# Side-chain requirements of a minibinder against PqqD

A protein surface that mixes nonpolar side chains, backbone amides and charged groups poses a problem of balance. A binder gains by shielding nonpolar surface from water, but pays for each polar group it buries without a partner. The target here presents such a surface: it is the pyrroloquinoline quinone biosynthesis peptide chaperone PqqD from a Vulcanimicrobiota bacterium.

Target sequence: MTAPSRPQLGKGVKLRHDRDGGVMLLVPEGALVLNPPAAMALGLVDGKRTLSEIVDAVVERFDVAPDRAADDIGTLLDRLAERGFILPAANEAS

Starting 69-residue minibinder: SEEREKKLEKMAKKARKIMKKAEEELGGKFYFIGPILVVFDEKGKLHLSPEFMTEHPEYKKIIEELIKQ

A model of the two together, with the target as the first chain:
């Protein structure tokens, strides 16, 4: 809900795709195992897409109610932002 | 490091196996978006996400038993 408007992955944070279809978010403290909708959502976290755009993409690929997707993805990003794993877009100052 | 990535990948395979078994126990379909089911600490220990356990108490018992294996 209060996640950055165009979130990006924080420093030292990246997605890792296994050949078995599993996805992890690698963070400095360890790794977070993601289910497929979460993996897609975090794969769209690129500093260029809004939360609404990320949610819309996930809803198109997965059979899930849009209101639920928005709530779940928003909560996911808020939790990661609290820990510094998700940041606002780099900014326009550069 | 390569050793850290290998360790994390091994633990992630374990976590995915646990998640698959939990889904089977709960009737197969997993439609919730986004829970971070398992968190690894810097020592490589497997932990359940507190937020996930609060929102999905039906998974808690199954996953806790599977982690003990």
């Amino acid at each position: 809900m209060t996640a950055p408007s165009r979130p990006q992955l924080g420093k030292g944070v990246k997605l890792r795709h296994d050949r078995d279809g599993g996805v992890m978010l690698l963070v400095p403290e360890g790794a977070l195992v993601l289910n497929p909708p979460a993996a897609m959502a975090l794969g769209l976290v690129d500093g260029k897409r809004t939360l609404s755009e990320i949610v819309d993409a996930v809803v198109e690929r997965f059979d899930v109610a849009p209101d639920r997707a928005a709530d779940d993805i928003g909560t996911l990003l808020d939790r990661l932002a609290e820990r510094g794993f998700i940041l606002p877009a780099a900014n326009e100052a550069s | 490091s390569e050793e850290r990535e290998k360790k994390l990948e091994k633990m992630a395979k374990k976590a995915r196996k646990i998640m698959k078994k939990a889904e089977e126990e709960l009737g197969g379909k997993f439609y919730f978006i986004g829970p971070i089911l398992v968190v690894f600490d810097e020592k490589g220990k497997l932990h359940l996400s507190p937020e996930f356990m609060t929102e999905h108490p039906e998974y808690k018992k199954i996953i806790e038993e599977l982690i003990k294996q």

All structures and binding effects are computed rather than measured, and may be mistaken. Each variant is made from, and compared with, the parent sequence, meaning the best design up to that point. Mutations are always in the binder.

## Helix 1, strand 1 and the loop around binder position 55

After Ala12Asn and Ala15Ser, the predicted affinity for the target is lower. In the parent sequence these helix 1 alanines rest against target Met24 and Val33, respectively. The variant cannot be placed reliably, so its contacts are unknown. Polar groups probably suit this nonpolar patch poorly, and both alanines are retained.

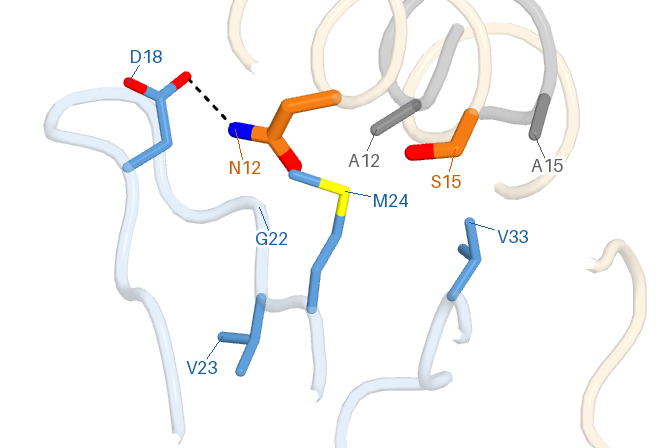
Ala12Asn and Ala15Ser near target Met24 and Val33, with old side chains in gray, new ones in orange and target residues in blue. The close-ups each come from a single predicted structure, whose polar contacts are dashed; a bond that most other predictions lack is treated as absent in the text.

For Glu55Asn, the prediction is greatly improved binding relative to the parent sequence. The loop glutamate has no persistent partner, while the asparagine grazes target Thr75. Elsewhere, binder Met19 gains contact with target Val33 and Asn35, and binder Pro35 with target Leu34. Removing a negative charge near target Asp71 and Asp72 may let the whole binder settle more closely. The mutation is carried forward.

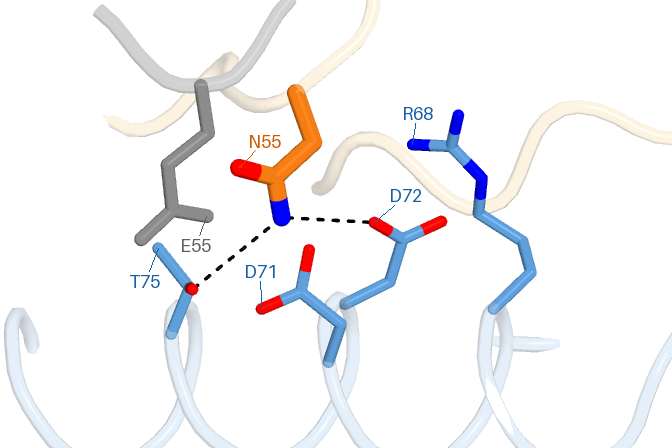
Glu55Asn near target Asp71, Asp72 and Thr75, with the old binder superimposed on the new pose.

The modelled affinity of the Glu5Leu, Met19Asp variant appears much lower than that of the parent sequence. Binder Glu5 ordinarily forms a salt bridge with target Arg16, and Met19 lies against target Val33 and Asn35. No dependable bound arrangement emerges for the variant, which is discarded. Losing the ion pair, placing a carboxylate beside a valine, or both could be responsible.

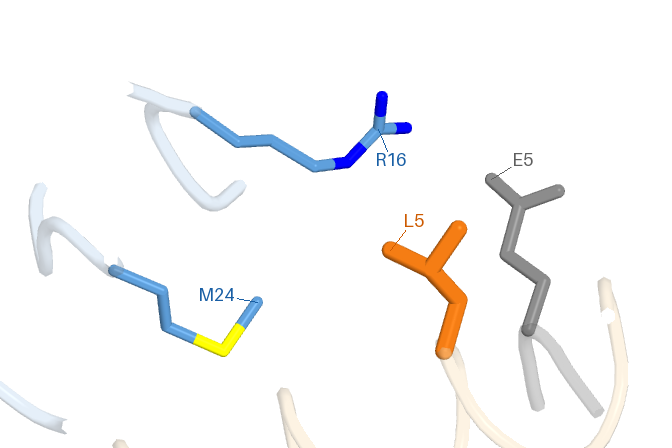
Glu5Leu with target Arg16 and Met24.

The variant carrying Pro35Val and His56Ser is predicted to bind the target better. Like the proline, Val35 in strand 1 meets target Leu32, Leu34 and Leu76, while neither residue at position 56 makes lasting contact. Binder Gly34 gains backbone hydrogen bonding to target Asn35, although binder Met53 loses its backbone bond to target Arg79. Valine's preference for extended backbones may help the strands align, but its effect is not isolated. Both mutations are kept.

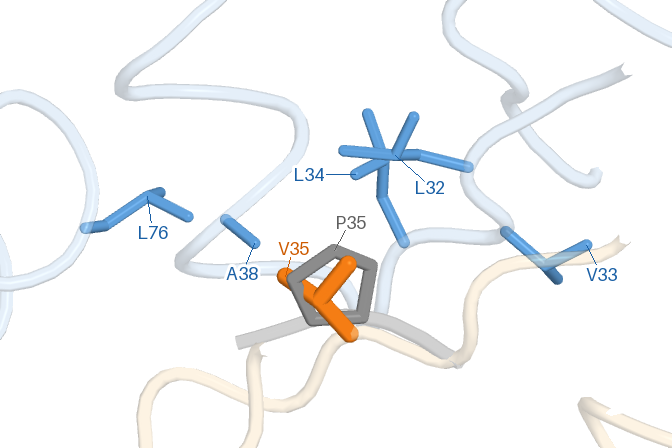
Pro35Val with target Leu32, Leu34 and Leu76.

## The loop leading into strand 1

Following Ile33Lys and Glu51Lys, the binder is expected to hold the target less tightly. Binder Ile33 nestles among target Pro37, Ala38, Asp72, Ile73 and Leu76, whereas lysine only brushes target Asn35. At position 51, a salt bridge to target Arg83 gives way to a glancing contact between like charges. Either loss could outweigh the gains, which include a salt bridge from binder Glu9 to target Arg19. The parent sequence stands.

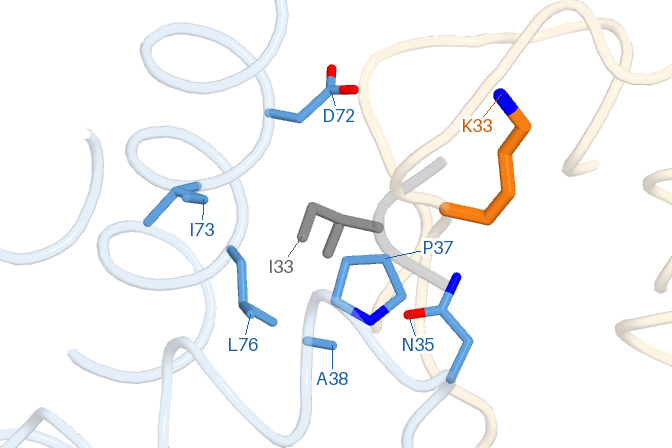
Ile33Lys with target Asn35, Pro37, Ala38, Asp72, Ile73 and Leu76.

After Met19Val and Phe32Trp, the computed affinity is lower. Methionine spans target Val33, Leu34 and Asn35, but the shorter valine scarcely reaches the last of these. Tryptophan preserves the backbone hydrogen bond from position 32 to target Asn35 and adds contact with target Arg68. Lost reach at position 19 is a plausible cause, and neither mutation is kept.

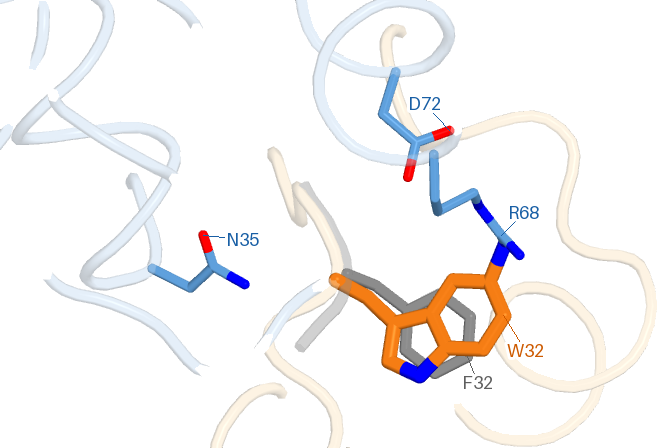
Phe32Trp with target Asn35, Arg68 and Asp72.

For Tyr31Glu, predicted binding is essentially unchanged. The tyrosine only skims target Asp63, Val64, Arg68 and Asp72, and the glutamate only Arg68, suggesting that neither contributes much in this setting. Tyr31 remains.

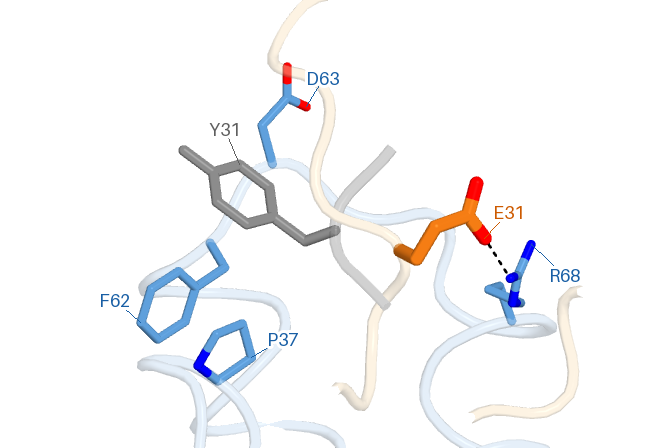
Tyr31Glu with target Pro37, Phe62, Asp63 and Arg68.

Compared with the parent sequence, the Ile33Lys, Asn55Gln variant shows a far lower predicted affinity. Neither new residue keeps a stable contact, so the isoleucine's packing disappears along with the asparagine's light touch on target Asp71, Asp72 and Thr75. Binder Phe32 finds new partners, but binder Glu23 and Gly34 lose hydrogen bonds to target Asn35. The recurrence of Lys33 suggests that its charge fits a largely nonpolar site badly, though Gln55 may add to the loss. Both are rejected.

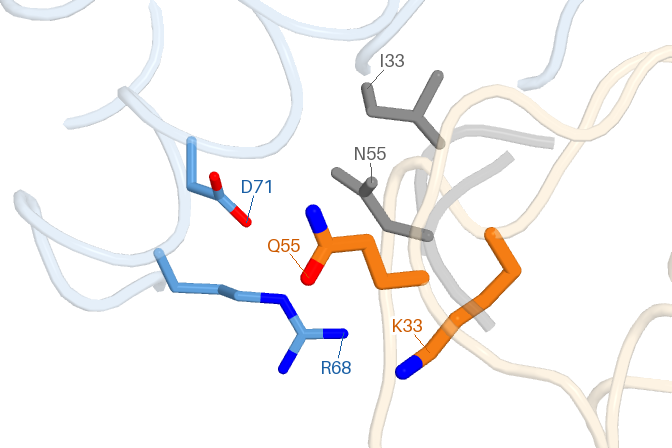
Ile33Lys and Asn55Gln with target Arg68 and Asp71, the old binder being superimposed on the new pose.

With Phe32Pro and Ile33Pro, the variant is modelled as the better binder. Pro32 retains the backbone hydrogen bond to target Asn35 and meets target Asp72. Pro33 stays against target Pro37, Ala38 and Asp72 but gives up Ile73 and Leu76. Binder Phe30 now reaches target Val64, and binder Tyr59 gains a hydrogen bond to target Asn35 as binder Glu23 loses one. Adjacent prolines restrict the backbone and may hold the loop in a suitable shape. The pair enters the parent sequence.

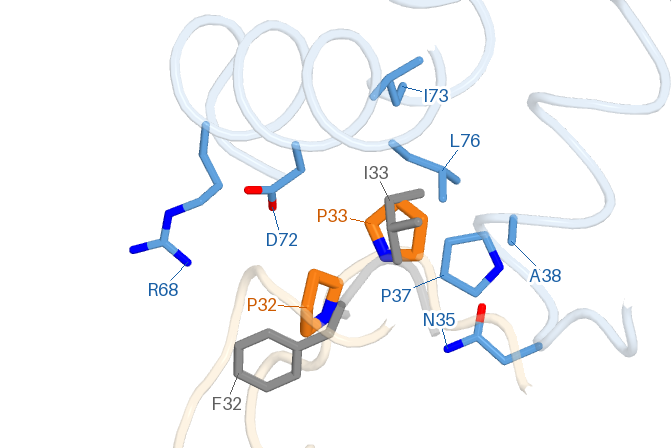
Phe32Pro and Ile33Pro with target Asn35, Pro37, Ala38 and Asp72.

## The paired strands and the neighbouring helix

Following Ile36Trp, the binder is expected to bind more tightly. Both residues pair with target Val33 through the backbone, so their direct contacts do not explain the gain. The larger ring may instead adjust the binder's helix 1, where Leu8 now meets target Met24, Arg16 bonds to the backbone of target Val23, and Glu23 regains target Asn35. Binder Met19 and Pro32 lose contact with target Leu34 and Asp72, respectively. Trp36 is carried forward.

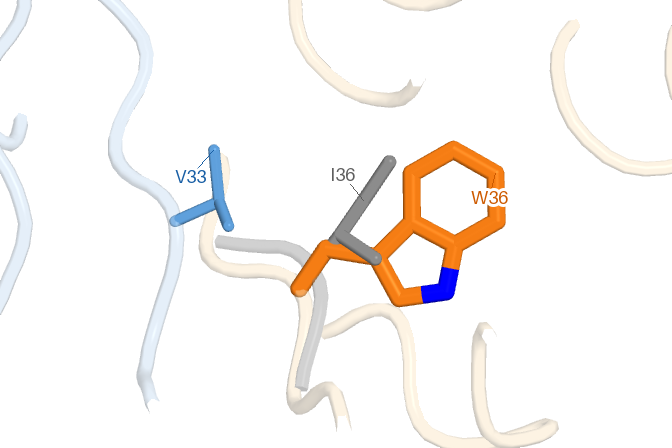
Ile36Trp with target Val33.

After Leu37Phe and Thr54Ser, the predicted affinity is lower. Phenylalanine keeps the leucine's contact with target Leu32 and extends to target Arg83 and Phe85. However, the backbone hydrogen bond from position 54 to target Arg79 fades to a marginal contact, and binder Met19 leaves target Val33. Added contacts at one position thus need not improve the whole interface. Neither mutation is adopted.

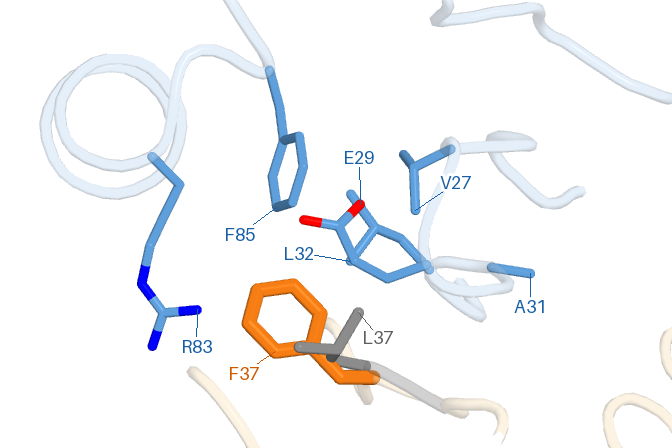
Leu37Phe with target Leu32, Arg83 and Phe85.

For Glu9Gln, computed binding is about level with that of the parent sequence. Binder Glu9 lies against the like-charged target Asp18, whereas glutamine only grazes target Met24. Relief of repulsion may be offset by lost contact, or both may matter little. Glu9 stays.

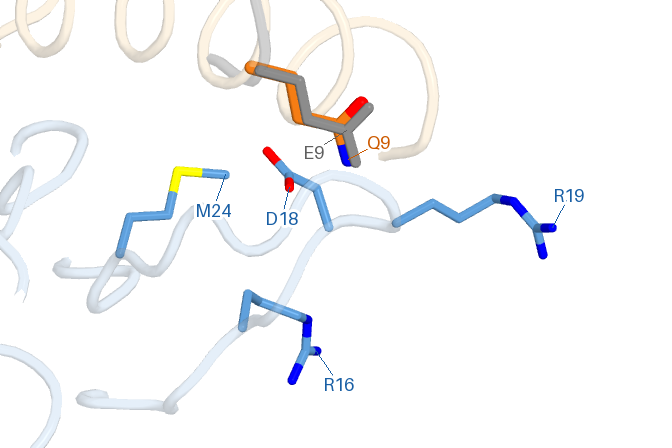
Glu9Gln with target Arg16, Asp18, Arg19 and Met24.

The Gly34Ser, Trp36Ile variant appears, in prediction, to have lower affinity than the parent sequence. Backbone bonds from these positions to target Asn35 and Val33 persist. The helix 1 contacts that arrived with tryptophan vanish, although others form, including a salt bridge from binder Arg16 to target Asp20. This fits an indirect role for Trp36, without separating it from the serine's effect. The variant is set aside.

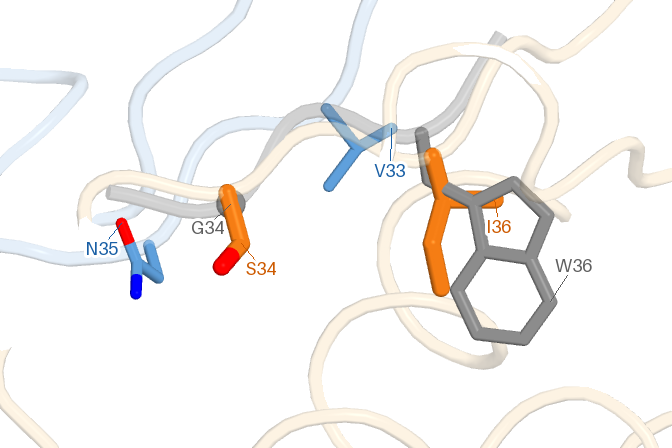
Gly34Ser and Trp36Ile with target Val33 and Asn35.

## The flanking loops and the face of helix 1

The variant combining Tyr31Glu and Thr54Ser is predicted to bind worse. In the current parent sequence Tyr31 rests on target Pro37; glutamate keeps that contact and adds a hydrogen bond to target Asn35. Ser54 again lacks the threonine's backbone bond to target Arg79. Threonine's branched side chain may steady this loop, although Thr54Ser is not tested alone. Both original residues remain.

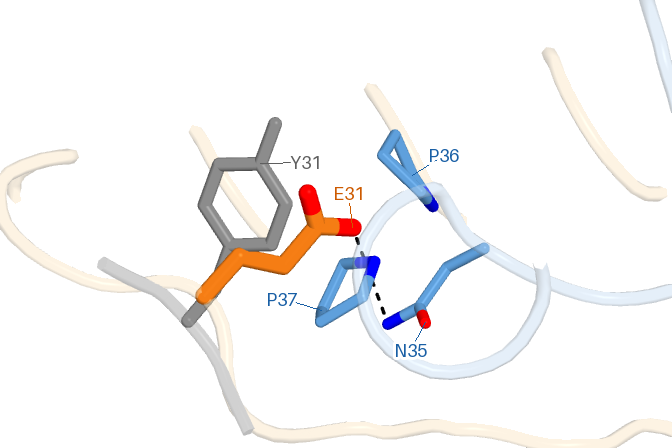
Tyr31Glu with target Asn35, Pro36 and Pro37.

Following Met19Gln and Tyr31Glu, binding is expected to be much weaker. Methionine's packing against target Val33 becomes faint contact with target Val33, Leu34 and Asn35. Glu31 bonds to target Asn35 and lies against target Pro36 and Pro37, while binder Glu23 and Thr54 lose their bonds to target Asn35 and Arg79, respectively. A polar amide at position 19 is the likelier cause, though Tyr31Glu was neutral only in an earlier parent sequence. The variant is dropped.

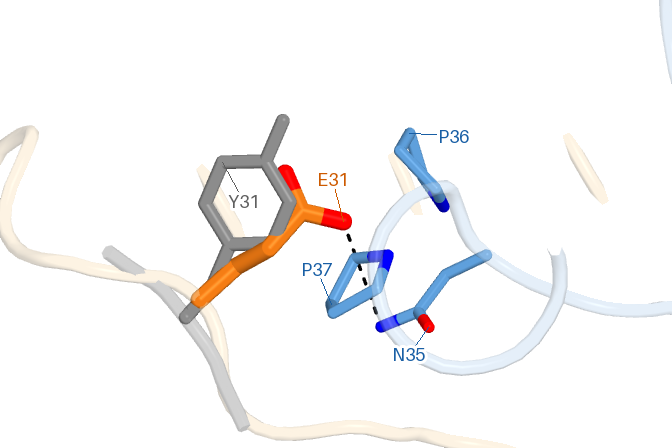
Tyr31Glu beside target Asn35, Pro36 and Pro37.

After Phe30His, the predicted affinity is about the same. Phenylalanine lies against target Phe62 and Val64, while histidine merely brushes target Pro37. That nonpolar contact therefore seems dispensable, but with no gain from the change, Phe30 is retained.

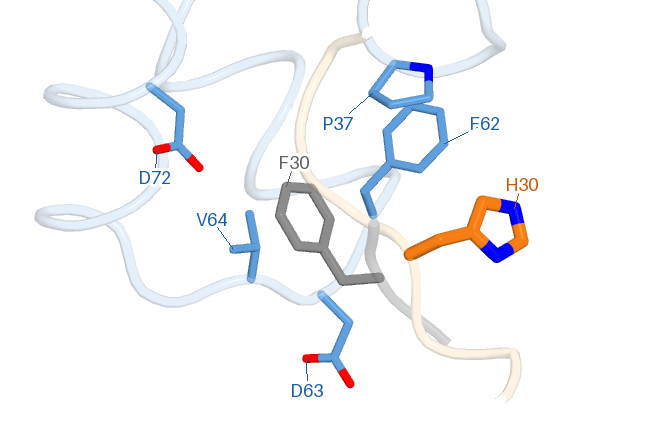
Phe30His with target Pro37, Phe62 and Val64.

For Glu9Val, the prediction is no appreciable change in binding. Valine removes the like-charge pairing with target Asp18 and only lightly touches that residue and target Met24. Binder Arg16 loses its salt bridge to target Asp18 and its contacts with target Gly22 and Val23, meeting target Asn35 instead. As with glutamine, neutralizing position 9 brings no evident net benefit, and Glu9 stays.

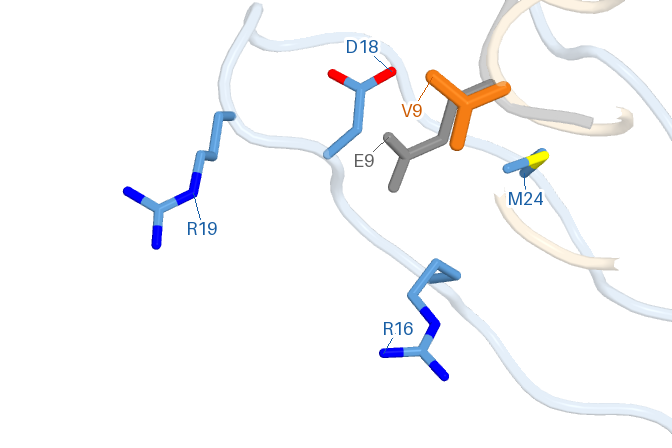
Glu9Val with target Arg16, Asp18, Arg19 and Met24.

The Gly34Ser variant's modelled affinity appears to match that of the parent sequence. Serine preserves glycine's backbone hydrogen bonds to target Asn35, and binder Pro32 and Pro33 gain contact with target Asp72 and Ile73, respectively. This tolerance points to Trp36Ile as the main liability when the two mutations were combined. Gly34 is retained.

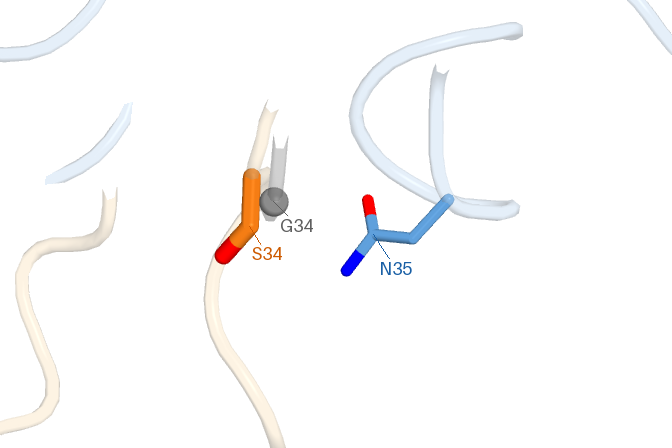
Gly34Ser with target Asn35.

## The assembled interface

The best design carries Phe32Pro, Ile33Pro, Pro35Val, Ile36Trp, Glu55Asn and His56Ser. It is predicted to bind far better than the starting design, and its interface is modelled with confidence.

Final sequence: SEEREKKLEKMAKKARKIMKKAEEELGGKFYPPGVWLVVFDEKGKLHLSPEFMTNSPEYKKIIEELIKQ

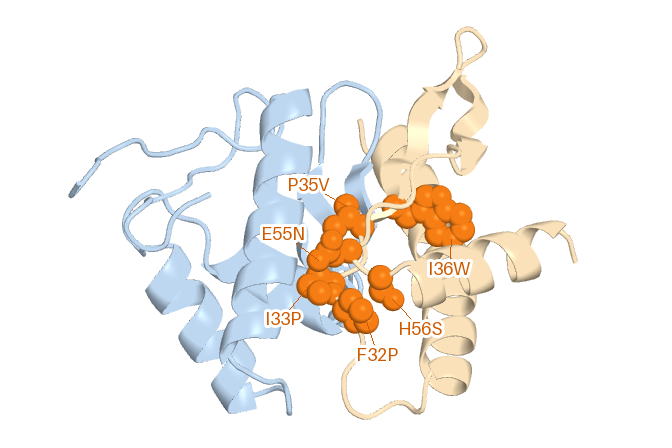
The whole final complex, with the target in pale blue, the binder in pale orange and side chains that differ from the start as orange spheres.

The predictions favor a binder whose residues 34 to 40 pair through the backbone with target Asn35, Val33, Ala31 and Glu29. Valine suits position 35, facing target Leu32, Leu34 and Leu76, and tryptophan is preferred to isoleucine at 36, apparently for indirect reasons. On helix 1, they favor alanines at 12 and 15 and a long nonpolar side chain such as methionine at 19, all covering target Val33.

In the loops, the predictions favor prolines at 32 and 33, and especially asparagine over glutamate at 55, where it ultimately hydrogen-bonds to target Asp71 and Asp72. They also support keeping binder Glu5, Glu51 and Thr54 opposite target Arg16, Arg83 and Arg79, respectively. Of these preferences, only those at 36 and 55 rest on single mutations. Binder positions 9, 30 and 34 tolerate the substitutions tried alone, as does 31 in an earlier parent sequence.

The paired mutations suggest what to avoid: polar residues against target Met24 and Val33, a shorter side chain at binder position 19, lysine at 33, serine at 54, and removal of the acidic partners of the target's arginines.